# Tuning a minibinder against a Thermobacillus RNA phosphodiesterase

The target is RNA 2',3'-cyclic phosphodiesterase from Thermobacillus, or possibly one domain of it: MSEKQRLFIGLAVPDDVRRQLLMRLDGWRERFAFARWAHPDDWHITLHFIGETDADRIPAIVRALDESAAGARPFDVELRGLGTFGPPARPAVLHVLPAGRLEPLRALHAALGSALAQAIGFQPDARPYRPHLTLARKYAGAAPWNPASAAAETFGASWTARDACLFRSRLGHFPMYEILHRAPFGE

The starting design is a 69-residue minibinder: MTPLEEVKKFFRKLYLPLIEEAVKNGDKQKANKLTKGFLKAVKHFFPDGYLEAAKEFIQSEEFKSYFRR

Predicted structure:
Amino acid sequence: MSEKQRLFIGLAVPDDVRRQLLMRLDGWRERFAFARWAHPDDWHITLHFIGETDADRIPAIVRALDESAAGARPFDVELRGLGTFGPPARPAVLHVLPAGRLEPLRALHAALGSALAQAIGFQPDARPYRPHLTLARKYAGAAPWNPASAAAETFGASWTARDACLFRSRLGHFPMYEILHRAPFGE
Amino acid sequence: MTPLEEVKKFFRKLYLPLIEEAVKNGDKQKANKLTKGFLKAVKHFFPDGYLEAAKEFIQSEEFKSYFRR
């Protein structure tokens, strides 16, 4: 009986950037009526959602991640502004979008998708990759969402990403995500 | 890990550096606002019962010592 693990790969957010987001969080929670807010220790930028996977596949996933990461160089990530995904009047997601030069992030996403496909038969999502940091889910306000609310927010933070991580979801825990492996980028 | 240990870990990671900076700069109003923010975050992000542990922690000598720096 192999144990299933719920896995994804993404970029961790450094603690100093988490603290910058945290300084804004109370104001956002008070003004934006979303039902579920992400735990600050769960903030990340997803590269690939792998889903439920047998634990014995983890070594192959780690090797694919290490190989893809070794081919990448450190790159700057900038977070700028707020946005939403989903129905405009009742968004499913409130997020912060990466800004600036996104080519290295997109290249890493593509390289990793190919490596996972080869290693474990992973089928990457056919939809265009839209990197983001999820702040909250399920708009629950009485009035339709006003997109100007998020558009008026100014927020900026940046860091140099130097690794990508394999995360495990621990349903029922707070925070929910645990880093199983960090794969450093090359030089 | 106990609820107290978990809320203290959360505080030390995300709030303590901000509070220490505020105290170093003489900005006690900001340090107090950050303490209130910590309690709100525990109330929102942790299961029931964790807020009581956080309230106990902010009354502790350990916590008060951060404001004497």

The site on the target includes a helical stretch from D15 to E30, where the hydrophobic L22, M23 and L25 lie among charged residues. It continues through W37, A38, H39, P40 and D41, with the loop residue F174 nearby. The binder meets this surface with its first two helices and the loop after them.

Every structure and binding effect described here is a computed prediction, with no measurement behind it. Each variant makes one mutation in the reference, meaning the best design so far.

## 1. E6V

With E6V, the binder is predicted to hold the target about as strongly as before. E6, in the binder's first helix, only grazes target F174, and valine makes no lasting contact at all. Giving up the negative charge for a small hydrophobic group seems to matter little this far out. The starting design remains the reference.

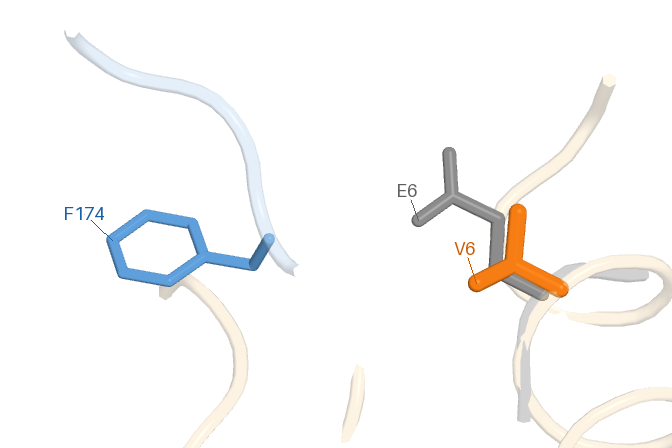
E6V beside target F174, with the old side chain in gray, the new one in orange and target residues in blue. Dashes in these pictures mark polar contacts in a single prediction; the text counts only contacts that most of the models share.

## 2. F45N

Relative to the reference, predicted binding deteriorates sharply with F45N. F45 sits in the loop after the binder's second helix and rests against target L25, W37, A38, H39 and P40. The asparagine variant cannot be placed reliably on the target, so its contacts are unknown. A small polar amide is probably a poor substitute for a broad ring on this largely nonpolar patch, and F45 stays.

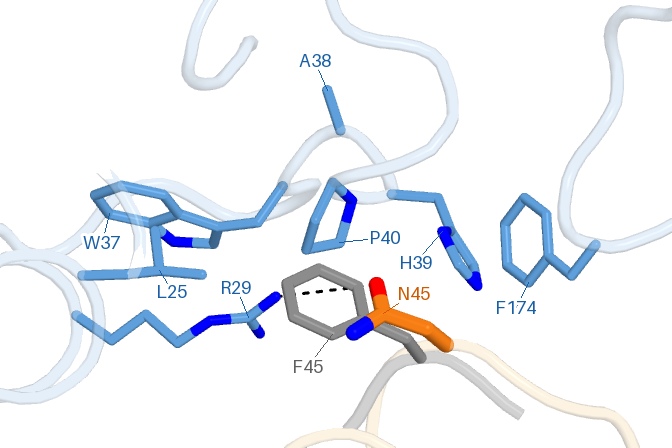
F45N with target residues including L25, W37, A38, H39 and P40.

## 3. L18I

L18I appears neutral in the prediction. Leucine in the binder's first helix lies against target R19 and M23, and isoleucine reaches the same pair. The two side chains share their size and hydrophobic character, and this spot seems indifferent to where the branch falls. The reference keeps L18.

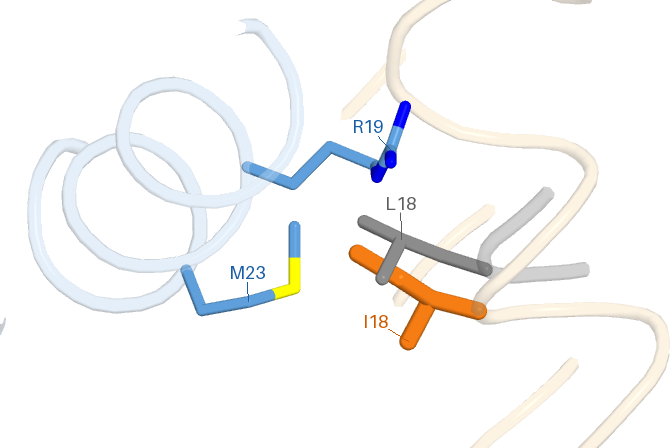
L18I next to target R19 and M23.

## 4. L34I

The computed outcome of L34I is essentially no change. L34, in the binder's second helix, touches target M23, while isoleucine has no consistent partner on the target. Since the contact can go without a clear cost, it probably contributes little. The mutation is not carried forward.

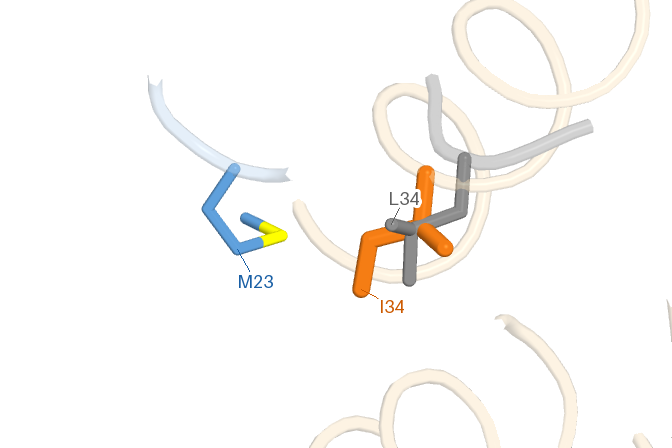
L34I next to target M23.

## 5. H44K

A binder carrying H44K is expected to bind less strongly. H44, in the binder's second helix, nestles against target R29 and W37. With lysine, the binding pose is uncertain. Histidine offers a flat, mostly uncharged ring that suits both neighbors, whereas lysine would bring a flexible, positive chain close to an arginine. Either difference could account for the loss, and H44 stays.

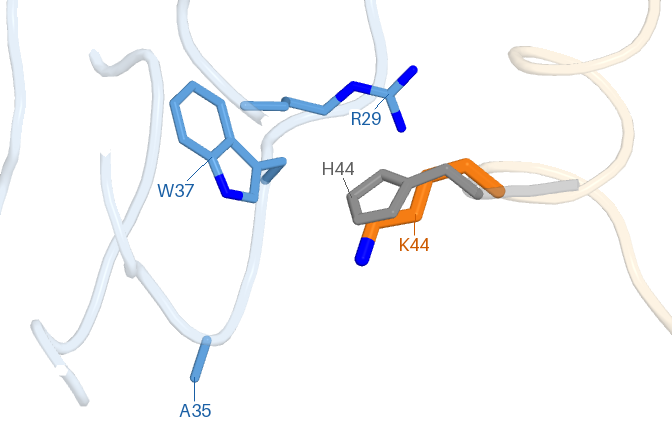
H44K with target R29, A35 and W37.

## 6. K13Y

Against the reference, K13Y lowers predicted binding. K13, in the binder's first helix, lies against target D15 and D41 and forms a salt bridge with D41. It also has a backbone hydrogen bond to target R19 and sits near the like charge of target R18.

No dependable pose emerges for tyrosine. A bulky, neutral ring cannot form a salt bridge, which is a plausible handicap between two aspartates. The reference keeps K13.

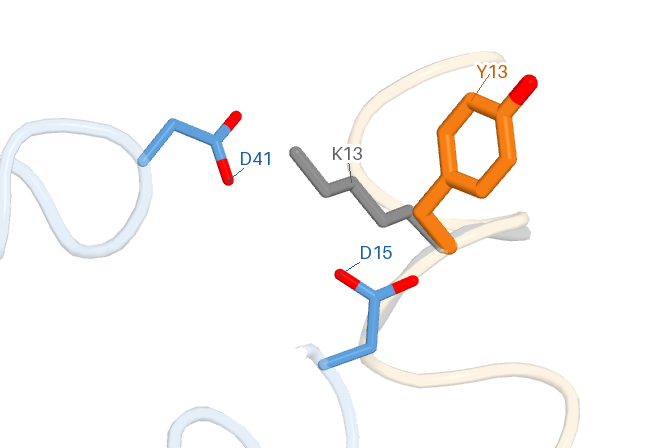
K13Y with target D15 and D41.

## 7. F10W

F10W appears to boost predicted binding by a large margin. Phenylalanine at this position in the binder's first helix touches only target H39. Tryptophan keeps that contact, extends onto target P40 and forms a hydrogen bond with target D41.

The indole ring likely helps in two ways. It has more flat surface to lay against histidine and proline, and its NH is a hydrogen-bond donor that phenylalanine lacks. This variant becomes the reference, so the mutations that follow are made with W10 in place.

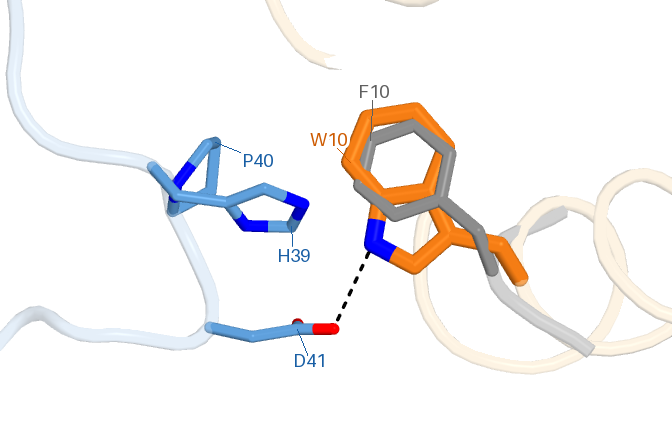
F10W with target H39, P40 and D41.

## 8. L18Y

The modelled outcome of L18Y is a loss of binding. Tyrosine touches target R19 and M23, just as leucine does. Two contacts even appear elsewhere, between binder L14 and target R19 and between binder Y15 and target M23.

The contacts do not explain the decline. The larger ring may fit awkwardly where leucine and isoleucine are comfortable, but that is a guess. Extra contacts alone do not make a better design, and L18 stays.

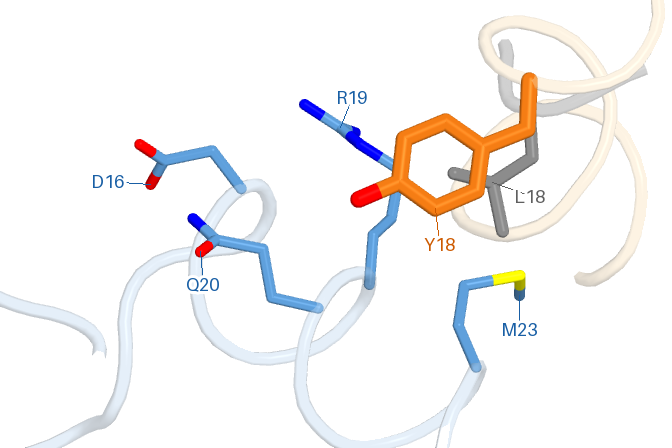
L18Y with target D16, R19, Q20 and M23.

## 9. K13A

With K13A, the binder is predicted to bind more weakly. Alanine preserves the backbone hydrogen bond to target R19, but it gives up lysine's packing against target D15 and the salt bridge with target D41.

Tyrosine and alanine differ greatly in size, yet both fall short here. That points to the missing positive charge as a shared cause. The reference is unchanged.

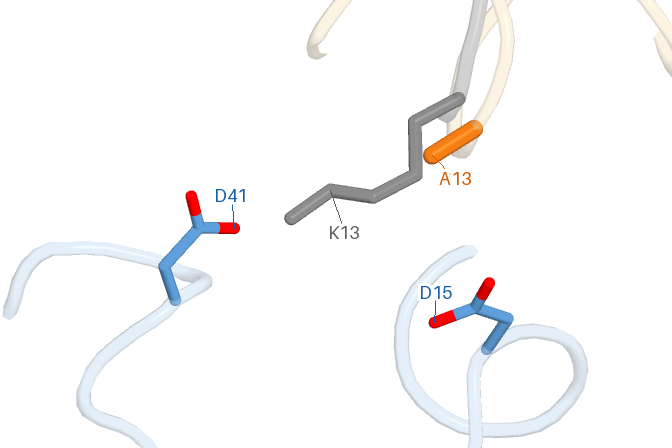
K13A with target D15 and D41.

## 10. E6R

Compared with the reference, predicted binding holds steady with E6R. In this background, binder E6 has no stable contact with the target, and arginine merely brushes target F174. Negative, hydrophobic and positive side chains have now fared alike, suggesting that position 6 lies outside the working interface. E6 stays.

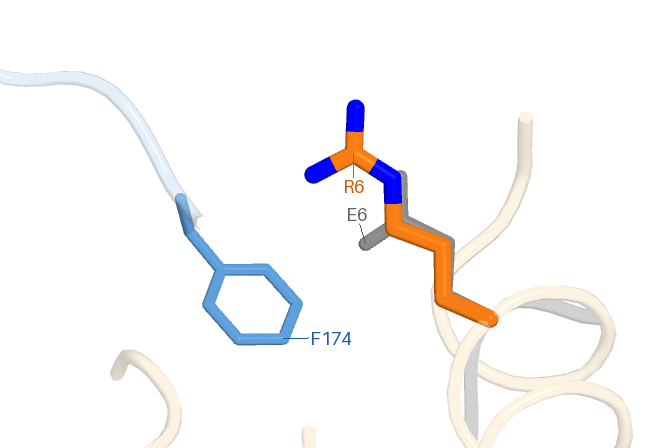
E6R beside target F174.

## 11. F45L

F45L appears to compromise predicted binding severely. Of phenylalanine's partners on the target, leucine keeps only P40, losing L25, W37, A38 and H39 while picking up F174. Next door, binder H44 loses its packing on target W37 and the hydrogen bond it makes to target R29 in the reference. A new contact between binder K40 and target D26 does not make up the difference.

Hydrophobicity alone is evidently not enough. The aromatic ring seems to span the patch and help seat its neighbor too, so F45 stays.

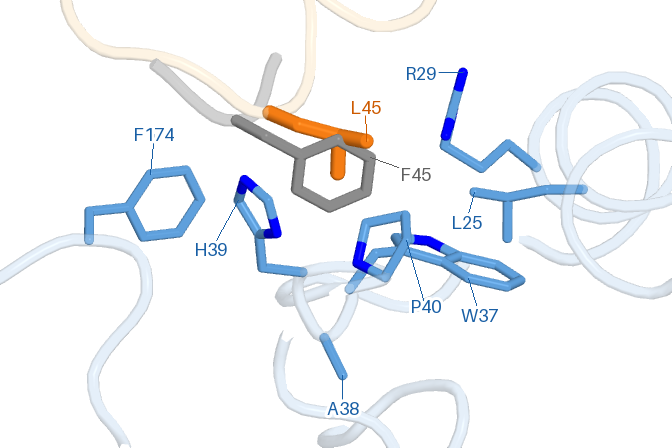
F45L with target residues including L25, R29, W37, P40 and F174.

## 12. F45V

The predicted outcome of F45V is a large loss. The model finds no convincing placement for this variant, so there are no new contacts to compare. Valine is shorter than leucine and presumably also unable to cover the target surface from L25 to P40 as phenylalanine does. The reference keeps F45.

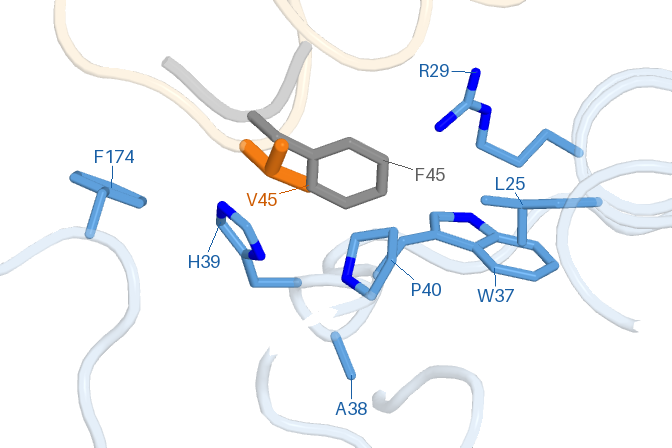
F45V with target residues including L25, W37, A38, H39 and P40.

## 13. E61P

If the binder carries E61P, it is expected to bind about as strongly as the reference. Position 61 is in the binder's fourth helix, and neither glutamate nor proline makes sustained contact with the target. Proline can disrupt a helix, but any such effect here does not show up in predicted binding. The mutation is left behind.

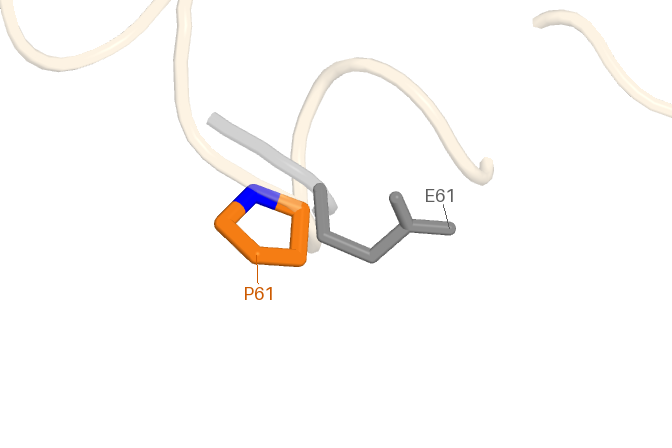
E61P, with no target residue close enough to be drawn.

## 14. K13R

Relative to the reference, K13R improves predicted binding. Lysine forms a salt bridge with target D41, while arginine forms salt bridges with both D41 and target D15. The packing on D15 and the backbone hydrogen bond to target R19 remain.

Arginine's long reach and broad guanidinium group probably let it serve both aspartates at once. It also comes close to the positive target R18, but the added pairing seems to outweigh any repulsion. This variant, with W10 and R13, becomes the reference.

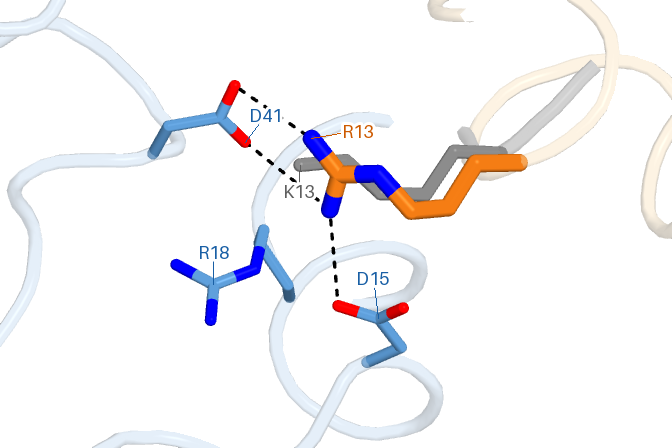
K13R with target D15, R18 and D41.

## 15. L18D

L18D appears to leave predicted binding about where it is. Aspartate loses leucine's contact with target M23 and only skims target R19, without forming a salt bridge. Binder L14 gains a contact with R19, which may partly compensate.

Binder position 18 therefore does not seem to need a hydrophobic side chain. It accepts isoleucine and aspartate, and only the bulkier tyrosine has carried a cost. L18 stays.

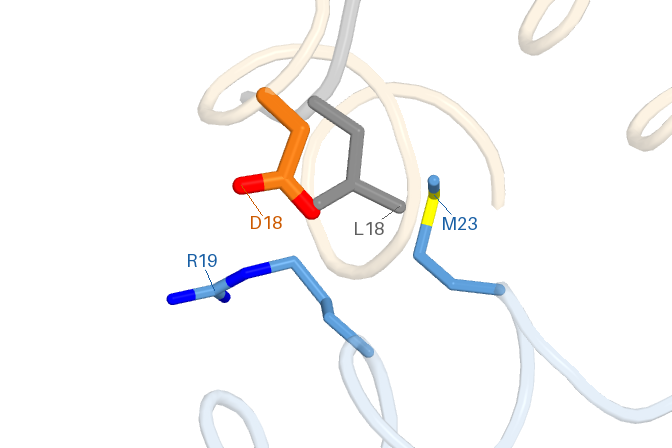
L18D next to target R19 and M23.

## 16. F45A

The computed outcome of F45A is weaker binding. Alanine touches only target H39, leaving the rest of phenylalanine's patch. Binder F46 also comes into contact with H39, while binder H44 loses its contact with target W37.

Curiously, the loss is milder than those seen with asparagine, leucine or valine, so side-chain size alone cannot explain the series. F46 may fill in a little, though that is uncertain. Every replacement lacks the aromatic ring and every one falls short, so F45 stays.

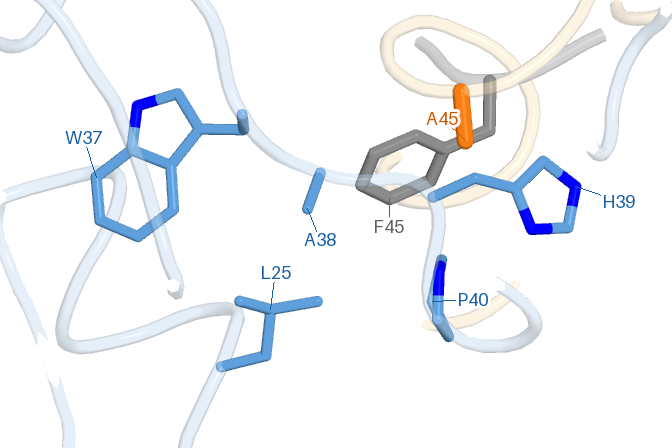
F45A with target L25, W37, A38, H39 and P40.

## 17. R13E

With R13E, the binder is predicted to bind far less strongly. Both salt bridges, to target D15 and D41, disappear along with the packing on D15, leaving only the backbone hydrogen bond to target R19. Binder F45 gains a contact with target F174, to no evident benefit.

Glutamate brings a negative charge toward two aspartates, likely turning attraction into repulsion. This fits the whole series at position 13: positive side chains do best, neutral ones do worse, and reversing the charge costs heavily. R13 stays.

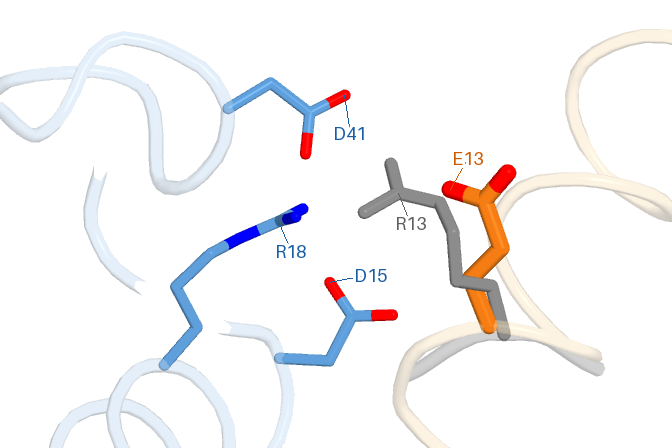
R13E with target D15, R18 and D41.

## The best design

The best design overall is the one from variant 14, which combines F10W and K13R: MTPLEEVKKWFRRLYLPLIEEAVKNGDKQKANKLTKGFLKAVKHFFPDGYLEAAKEFIQSEEFKSYFRR

It is predicted to bind far better than the starting design, and its interface is modelled with confidence.

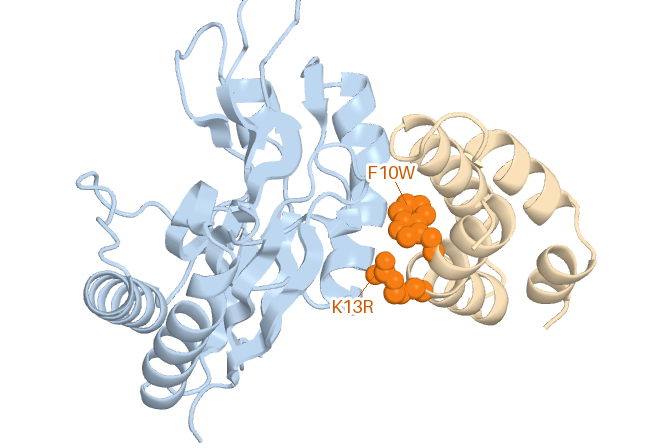
The final complex, with the target in pale blue, the binder in pale orange and the side chains changed from the start as orange spheres.

## What this target wants

The predictions favor a binder that engages the target's W37 to D41 segment with rings and a well-placed positive charge. Tryptophan at binder position 10 covers target H39 and P40 and hydrogen-bonds to D41. Arginine at binder position 13 pairs with target D15 and D41. Phenylalanine at binder position 45 spans target L25 and W37 through P40, while histidine at 44 sits against target R29 and W37.

Binder L14, Y15 and P17 add packing along the target's R18, R19 and L22, and binder K40 forms a salt bridge with target E30. These positions were never varied, so their importance is untested. Binder positions 6, 34 and 61 tolerate the mutations tried, and 18 accepts modestly sized alternatives.

On the binder, the predictions argue against neutral or especially negative residues at 13, smaller nonaromatic side chains at 45, lysine at 44 and tyrosine at 18.